# A nanobody against a Streptomyces anti-sigma factor antagonist

The surface that the nanobody covered on this Streptomyces anti-sigma factor antagonist comprised loops, the start of a helix and a glutamate-rich C-terminal tail. All structures and outcomes described here were computed, not measured.

Target sequence: MTPPANPHARTRSSGRFTVVEVTGEIDLATADLLAEHLDAASRRETPDVLVDLRRVEFFDCSGLRALCRAEERARRGGGRLRLVVEGRAVRRLLVAARLTDRFPPLAEIPGEEPEFEE

Starting nanobody: QVQLVESGGGSVQAGGSLRLSCAASGQTSSILKMGWFRQAPGKEREGVAALDWSGTSTYYADSVKGRFTVSLDNAKNTVYLQMNSLKPEDTALYYCAAKAIIEGVGYKEKRKIYWGQGTQVTVSA

Numbering runs sequentially along each chain, without an antibody scheme. At the start, the target's F116 lay among binder residues K33, F37, A50, A97, K99 and I113, while its E86 formed salt bridges with binder K33, K99 and R111. Each candidate made swaps in the binder's best design so far, the incumbent.

## 1. Y107->P/K108->Q/E109->N/K110->P

These swaps lay in CDR3. Y107 had grazed the target's E57 and F58, K108 had paired with its E25, K110 had rested on its E57, and E109 had hydrogen-bonded to its backbone at E57, R88 and A89.

What followed for predicted binding was a large impairment. No reliable binding geometry emerged. Prolines restrict the backbone and may have distorted the loop.

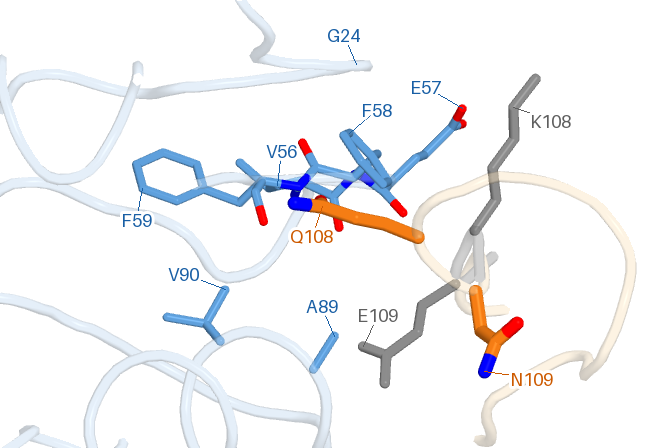
E109->N and K108->Q are overlaid on the earlier pose near target E57, F58 and A89, with old side chains gray, new ones orange and target residues blue. The close-ups each come from a single predicted structure, whose polar contacts are dashed; only those that persist from model to model count as bonds in the text.

## 2. I101->W/K110->I

In CDR3, I101 had lain against the target's G87, and K110 against its E57.

The pair was predicted to reduce affinity sharply, and the binder could not be placed with certainty. Tryptophan may have been too bulky against the glycine, or isoleucine a poor neighbor for the glutamate.

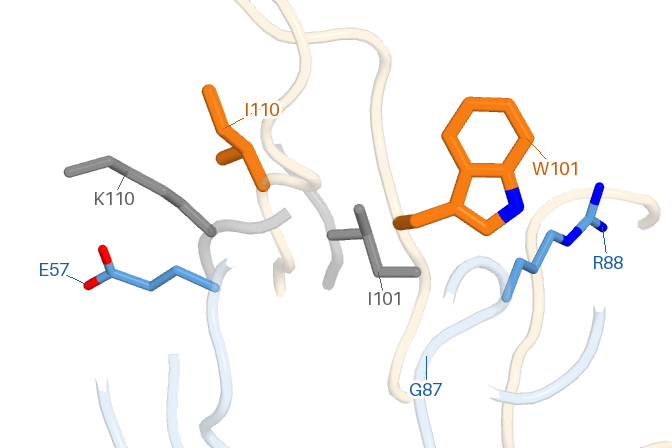
I101->W and K110->I are shown with target E57, G87 and R88.

## 3. L32->W/Y59->F

L32 in CDR1 had touched the target's E86, and Y59 in CDR2 its E113 and P114.

Scoring suggested better binding, and this candidate became the incumbent. W32 covered both E86 and G87 of the target, while F59 kept the tyrosine's partners. Binder E103 gained a salt bridge to target R92, although binder R111 lost its bridge to E86. The broad indole plausibly helped by covering more of the loop, but neither swap was tested alone.

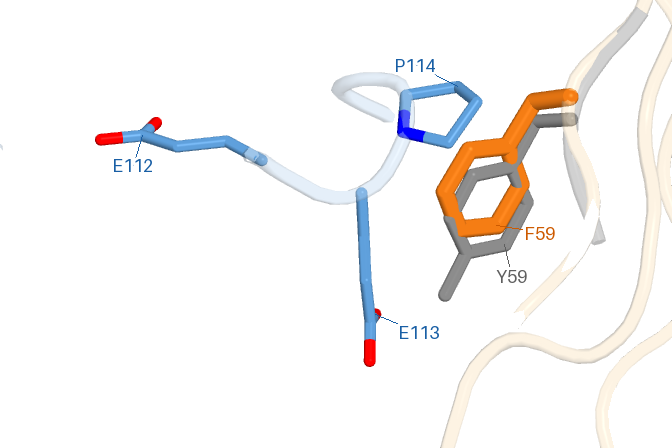
Y59->F is shown beside target E112, E113 and P114.

## 4. A97->V/I101->W/G106->V/I113->L

Within CDR3, A97 had met the target's F116, I101 its E86 and G87, and I113 its F116, E117 and E118. G106 had only brushed its F58.

In the prediction, this set fell far short of the incumbent and yielded no dependable pose. Both candidates containing W101 had now behaved this way, which cast suspicion on it, though either valine could also have caused crowding.

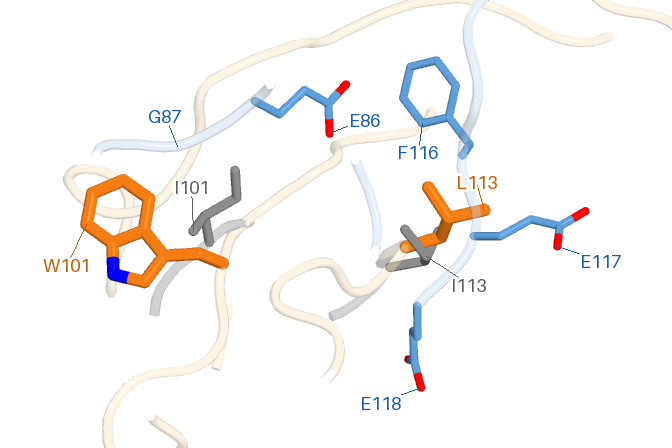
I113->L and I101->W are overlaid on the earlier pose near target E86, G87 and F116 to E118.

## 5. A97->S/E103->D/K108->T/E109->N

A97 had touched the target's F116, E103 had bridged to its R88 and R92, and K108 had met its E25 and F58. E109 had hydrogen-bonded to its backbone at E57, R88 and A89.

The modelled complex was likely much looser than the incumbent's. S97 still met F116 and D103 still bridged to R92, but T108 lost the E25 salt bridge and N109 the bonds to R88 and A89. A carboxylate suits the exposed backbone amides at the start of a helix, so losing binder E109 was a plausible cause.

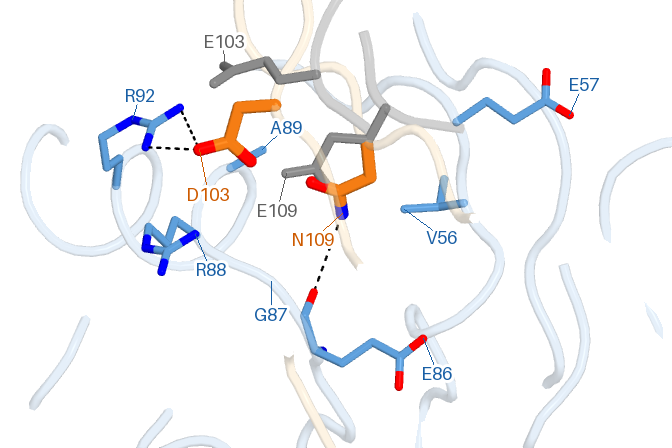
E109->N and E103->D are shown with target E57, E86, R88, A89 and R92.

## 6. W32->F/K99->I/E103->Q

W32 had covered the target's E86 and G87, and E103 had paired with its R88 and R92. K99 in CDR3 had bridged to its E86 and E115, lain against F116 and bonded to the backbone of E117.

With these swaps in the sequence, predicted affinity was much lower. F32 traded target G87 for R91, I99 kept only F116, and Q103 found no lasting partner. Removing charges that complemented the target probably accounted for much of the loss.

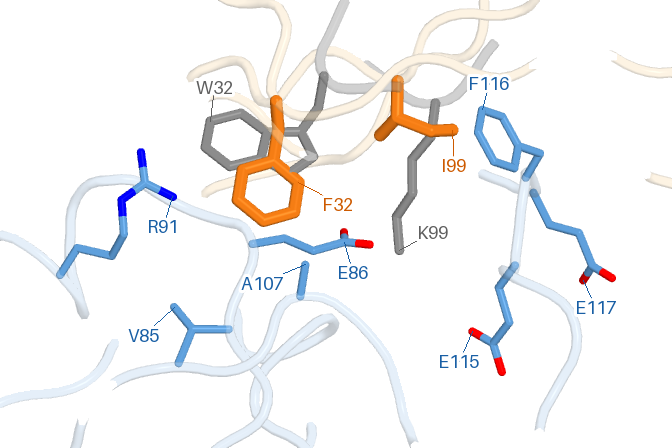
K99->I and W32->F are shown with target E86, R91, E115 and F116.

## 7. K99->I/I101->N/R111->Y

K99 had paired with the target's E86 and E115, and I101 had rested on its E86 and G87. R111, also in CDR3, had hydrogen-bonded to its backbone at R54 and V56.

Predicted binding was severely impaired, and the pose was uncertain. Removing both positive charges presumably left the binder poorly matched to this acidic surface.

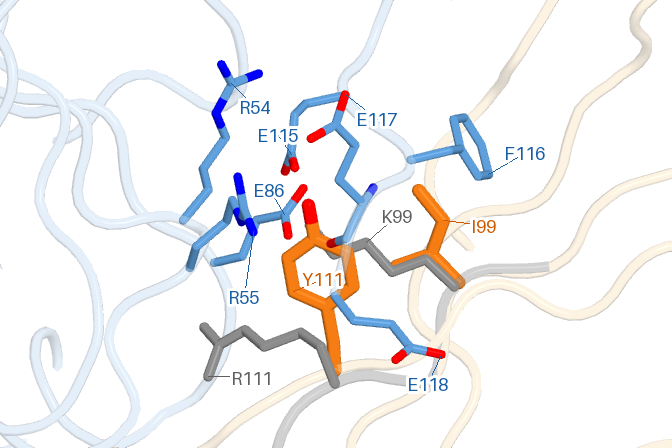
R111->Y and K99->I are overlaid on the earlier pose near target R54, R55, E86 and E115 to E118.

## 8. K33->R/M34->V/Y107->F/I113->V

In CDR1, K33 had bridged to the target's E86 and E108, and M34 had skimmed its F116. In CDR3, Y107 now rested on its R92, and I113 lay along its F116 to E118.

The combination was predicted to enhance affinity and became the incumbent. R33 added a salt bridge to target E115 and contact with P114. F107 settled among the target's E57, F58, F59, A89 and V90, while both valines kept their predecessors' contacts. Binder K108 lost target E25, and R111 regained E86.

Arginine's broad charged group can serve several carboxylates, and phenylalanine can enter a largely nonpolar patch without burying a hydroxyl. Either could have explained the gain.

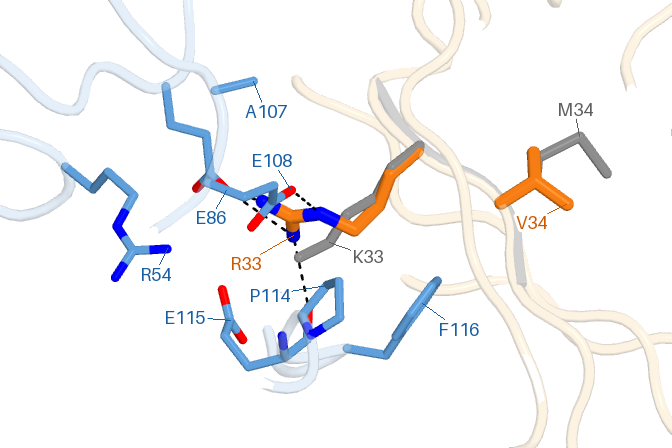
K33->R and M34->V are shown near target E86, E108, E115 and F116, with the old binder overlaid on the new pose.

## 9. D52->T/T56->S/E103->D

In CDR2, D52 had grazed the target's A107, and T56 had lacked a consistent partner. E103 by now only brushed the target's R88 and R92.

The calculation pointed to better binding, and this candidate took over as incumbent. T52 met target E108, S56 lightly touched A107, and D103 formed a salt bridge with R88. Removing an acid near E108 may have relieved repulsion. E103->D had also appeared in candidate 5, a reminder that a group's outcome need not reflect each member.

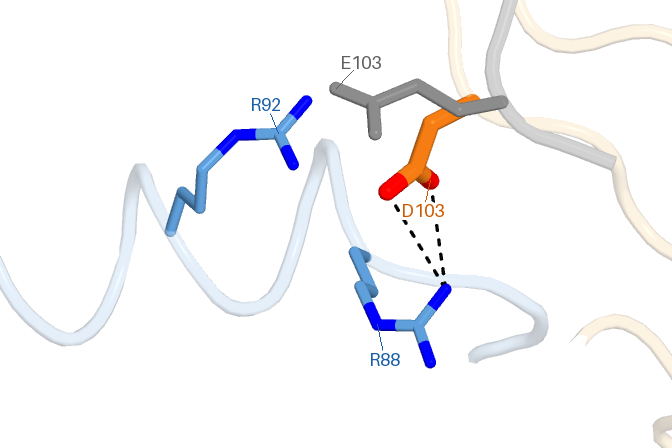
E103->D is shown with target R88 and R92.

## 10. F107->W/K112->N

F107 had filled the target's patch around F58, F59, A89 and V90. K112 in CDR3 had hardly reached its E118.

The candidate matched the incumbent in predicted binding and did not replace it. W107 kept the same partners and added target L93, while N112 stayed peripheral. The patch apparently accepted a larger ring, with no net benefit in this pairing.

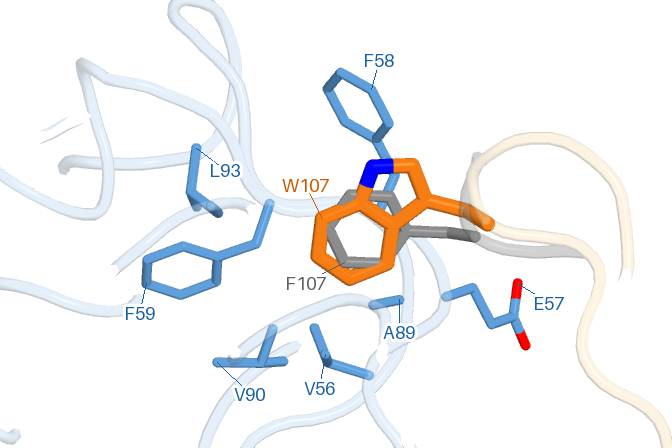
F107->W is shown among target E57, F58, F59, A89, V90 and L93.

## 11. S56->T/R111->K

S56 had brushed the target's A107. R111 had bonded to its R54 backbone, bridged to E86 and rested on E118.

The complex was expected to be far looser than the incumbent's. K111 kept those interactions and T56 drifted from the target, while binder R33 lost its bridge to target E115 and binder E109 its packing against A89. These modest changes did not readily explain so large a drop.

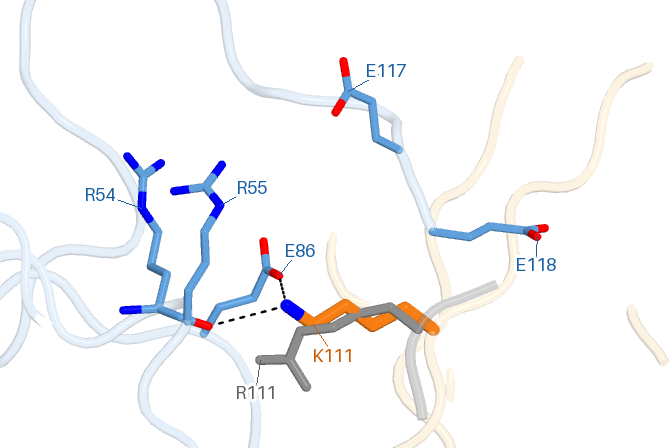
R111->K is shown with target R54, R55, E86 and E118.

## 12. S57->W/A98->F/G106->F/F107->L

Binder S57 in CDR2 had made glancing contact with target E108, A98 with F116, and G106 with A89 and R92. F107 had occupied the target's nonpolar patch.

Once these swaps were in place, computed affinity was far lower. W57 reached target E108 and P114, but F98 and F106 stayed marginal, and L107 merely grazed F58 and A89. Binder R33 lost its bridge to E115. Leucine probably filled the patch less well than either phenylalanine or tryptophan, though the added rings may also have disturbed the loops.

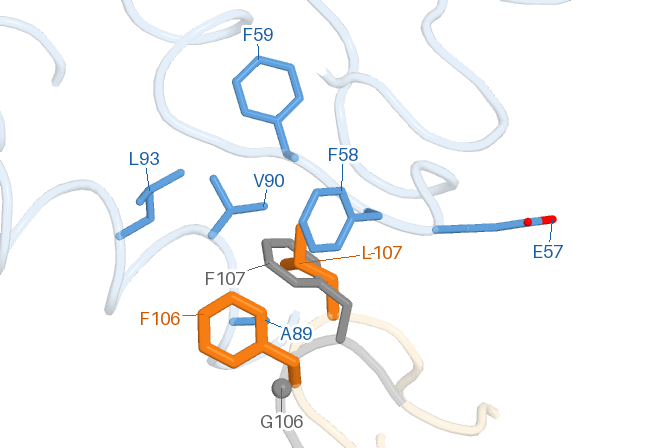
F107->L and G106->F are shown with target F58, F59, A89 and V90.

## 13. K99->N/I101->L/D103->L

K99 had bridged to the target's E86 and E115, I101 had covered its E86 and G87, and D103 had paired with its R88.

The predicted consequence was a large loss of binding. N99 kept F116 and bonded to the E115 backbone but formed no salt bridge. L101 lost G87, and L103 had no stable contact. Binder R33 also lost its bridges to target E86 and E115, suggesting that the whole charge network had been disturbed.

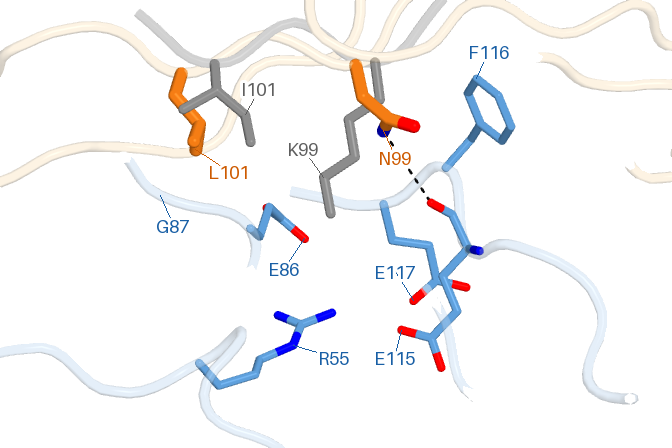
K99->N and I101->L are shown with target E86, G87, E115 and F116.

## 14. T52->V/S57->R

Both CDR2 residues had faced the target's E108, T52 closely and S57 only slightly.

These swaps were predicted to reduce affinity. V52 touched target A107 and E108, and R57 lay against P110 without forming a salt bridge. Binder R33 and K99 both lost their bridges to target E115, so changes at the rim may have displaced the tail.

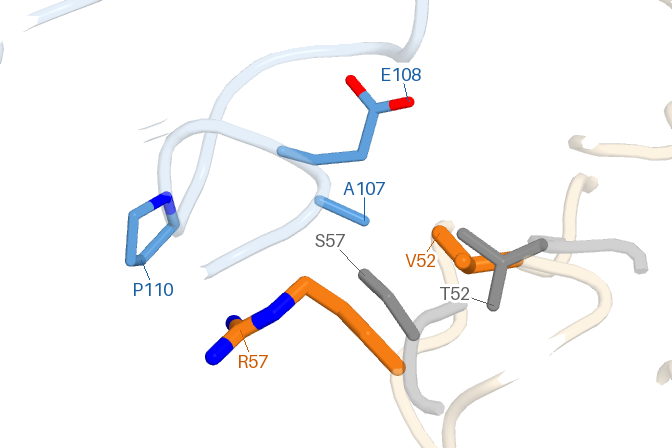
T52->V and S57->R are shown with target A107, E108 and P110.

## 15. F59->Y/D103->N

Binder F59 had lain along the target's E112, E113 and P114, and D103 had bridged to its R88.

Scoring indicated essentially unchanged binding, and the incumbent stayed. Y59 kept the same partners, and N103 hydrogen-bonded to R88. Unless the effects cancelled, either ring served at 59 and a neutral polar group sufficed at 103. This hinted that W32 had driven the gain in candidate 3.

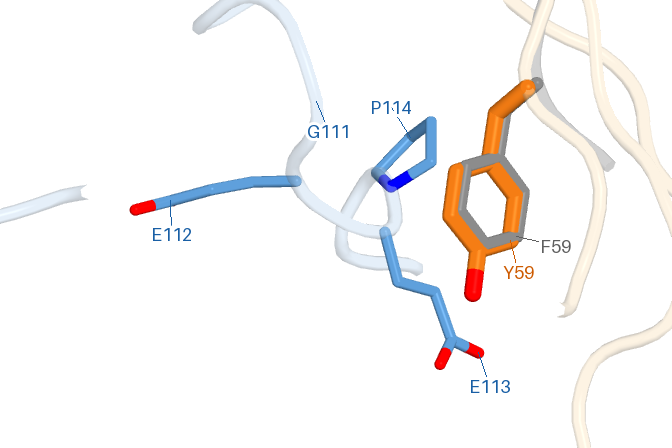
F59->Y is shown alongside target G111 to P114.

## 16. A50->N/K99->Y/F107->R/K112->Y

A50 in CDR2 had met the target's P114 and F116, and K99 its E86 and E115. F107 had filled its nonpolar patch, and K112 had skimmed its E118.

This set underperformed the incumbent by a wide predicted margin, with no trustworthy pose. Losing the lysine at 99, crowding target F116 or placing a charge in the nonpolar patch could each have been responsible.

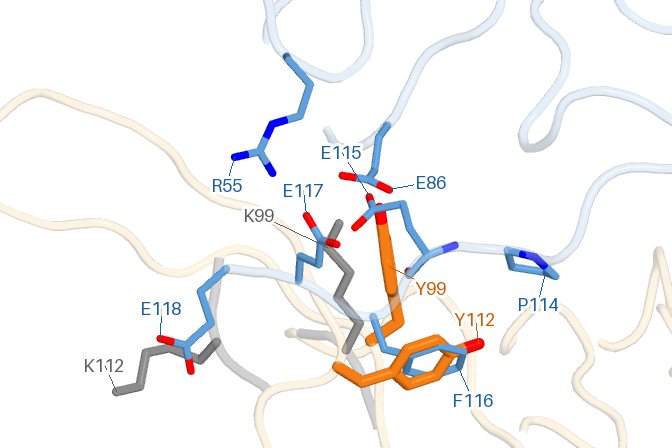
K99->Y and K112->Y are overlaid on the earlier pose near target E86 and P114 to E118.

## What the target wants from a binder

The best design was candidate 9, which also carried the swaps of candidates 3 and 8. Its interface was modelled with confidence, and its predicted binding far exceeded that of the start.

Final nanobody: QVQLVESGGGSVQAGGSLRLSCAASGQTSSIWRVGWFRQAPGKEREGVAALTWSGSSTFYADSVKGRFTVSLDNAKNTVYLQMNSLKPEDTALYYCAAKAIIDGVGFKEKRKVYWGQGTQVTVSA

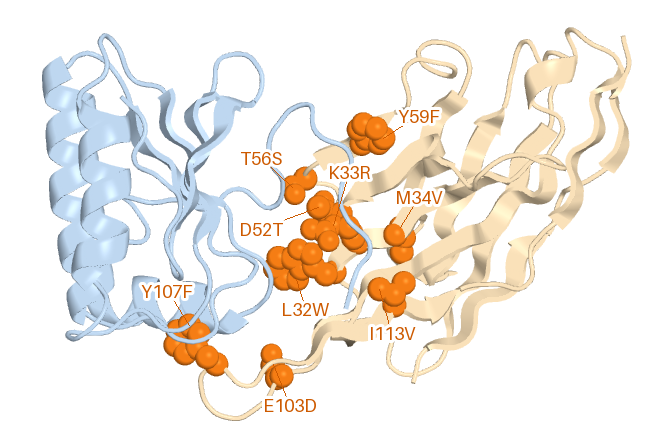
The whole final complex is shown with the target pale blue, the binder pale orange and side chains that differ from the start as orange spheres.

Because swaps always came in groups, the lessons for single positions remain inferences. The predictions favored positive binder residues around the target's E86, E108 and E115, namely R33, K99 and R111. They also favored keeping binder F37, A50, A97 and V113 around target F116, and E109 at the start of the helix.

Favored binder rings were tryptophan at 32 over the target's E86 and G87, phenylalanine or tyrosine at 59 along its tail, and phenylalanine or tryptophan at 107 in its nonpolar patch. Threonine suited binder position 52, and aspartate or asparagine at 103 suited target R88.

The predictions disfavored every candidate that replaced binder K99, I101, E109 or R111, put prolines into CDR3, or added bulk at 57 or 106.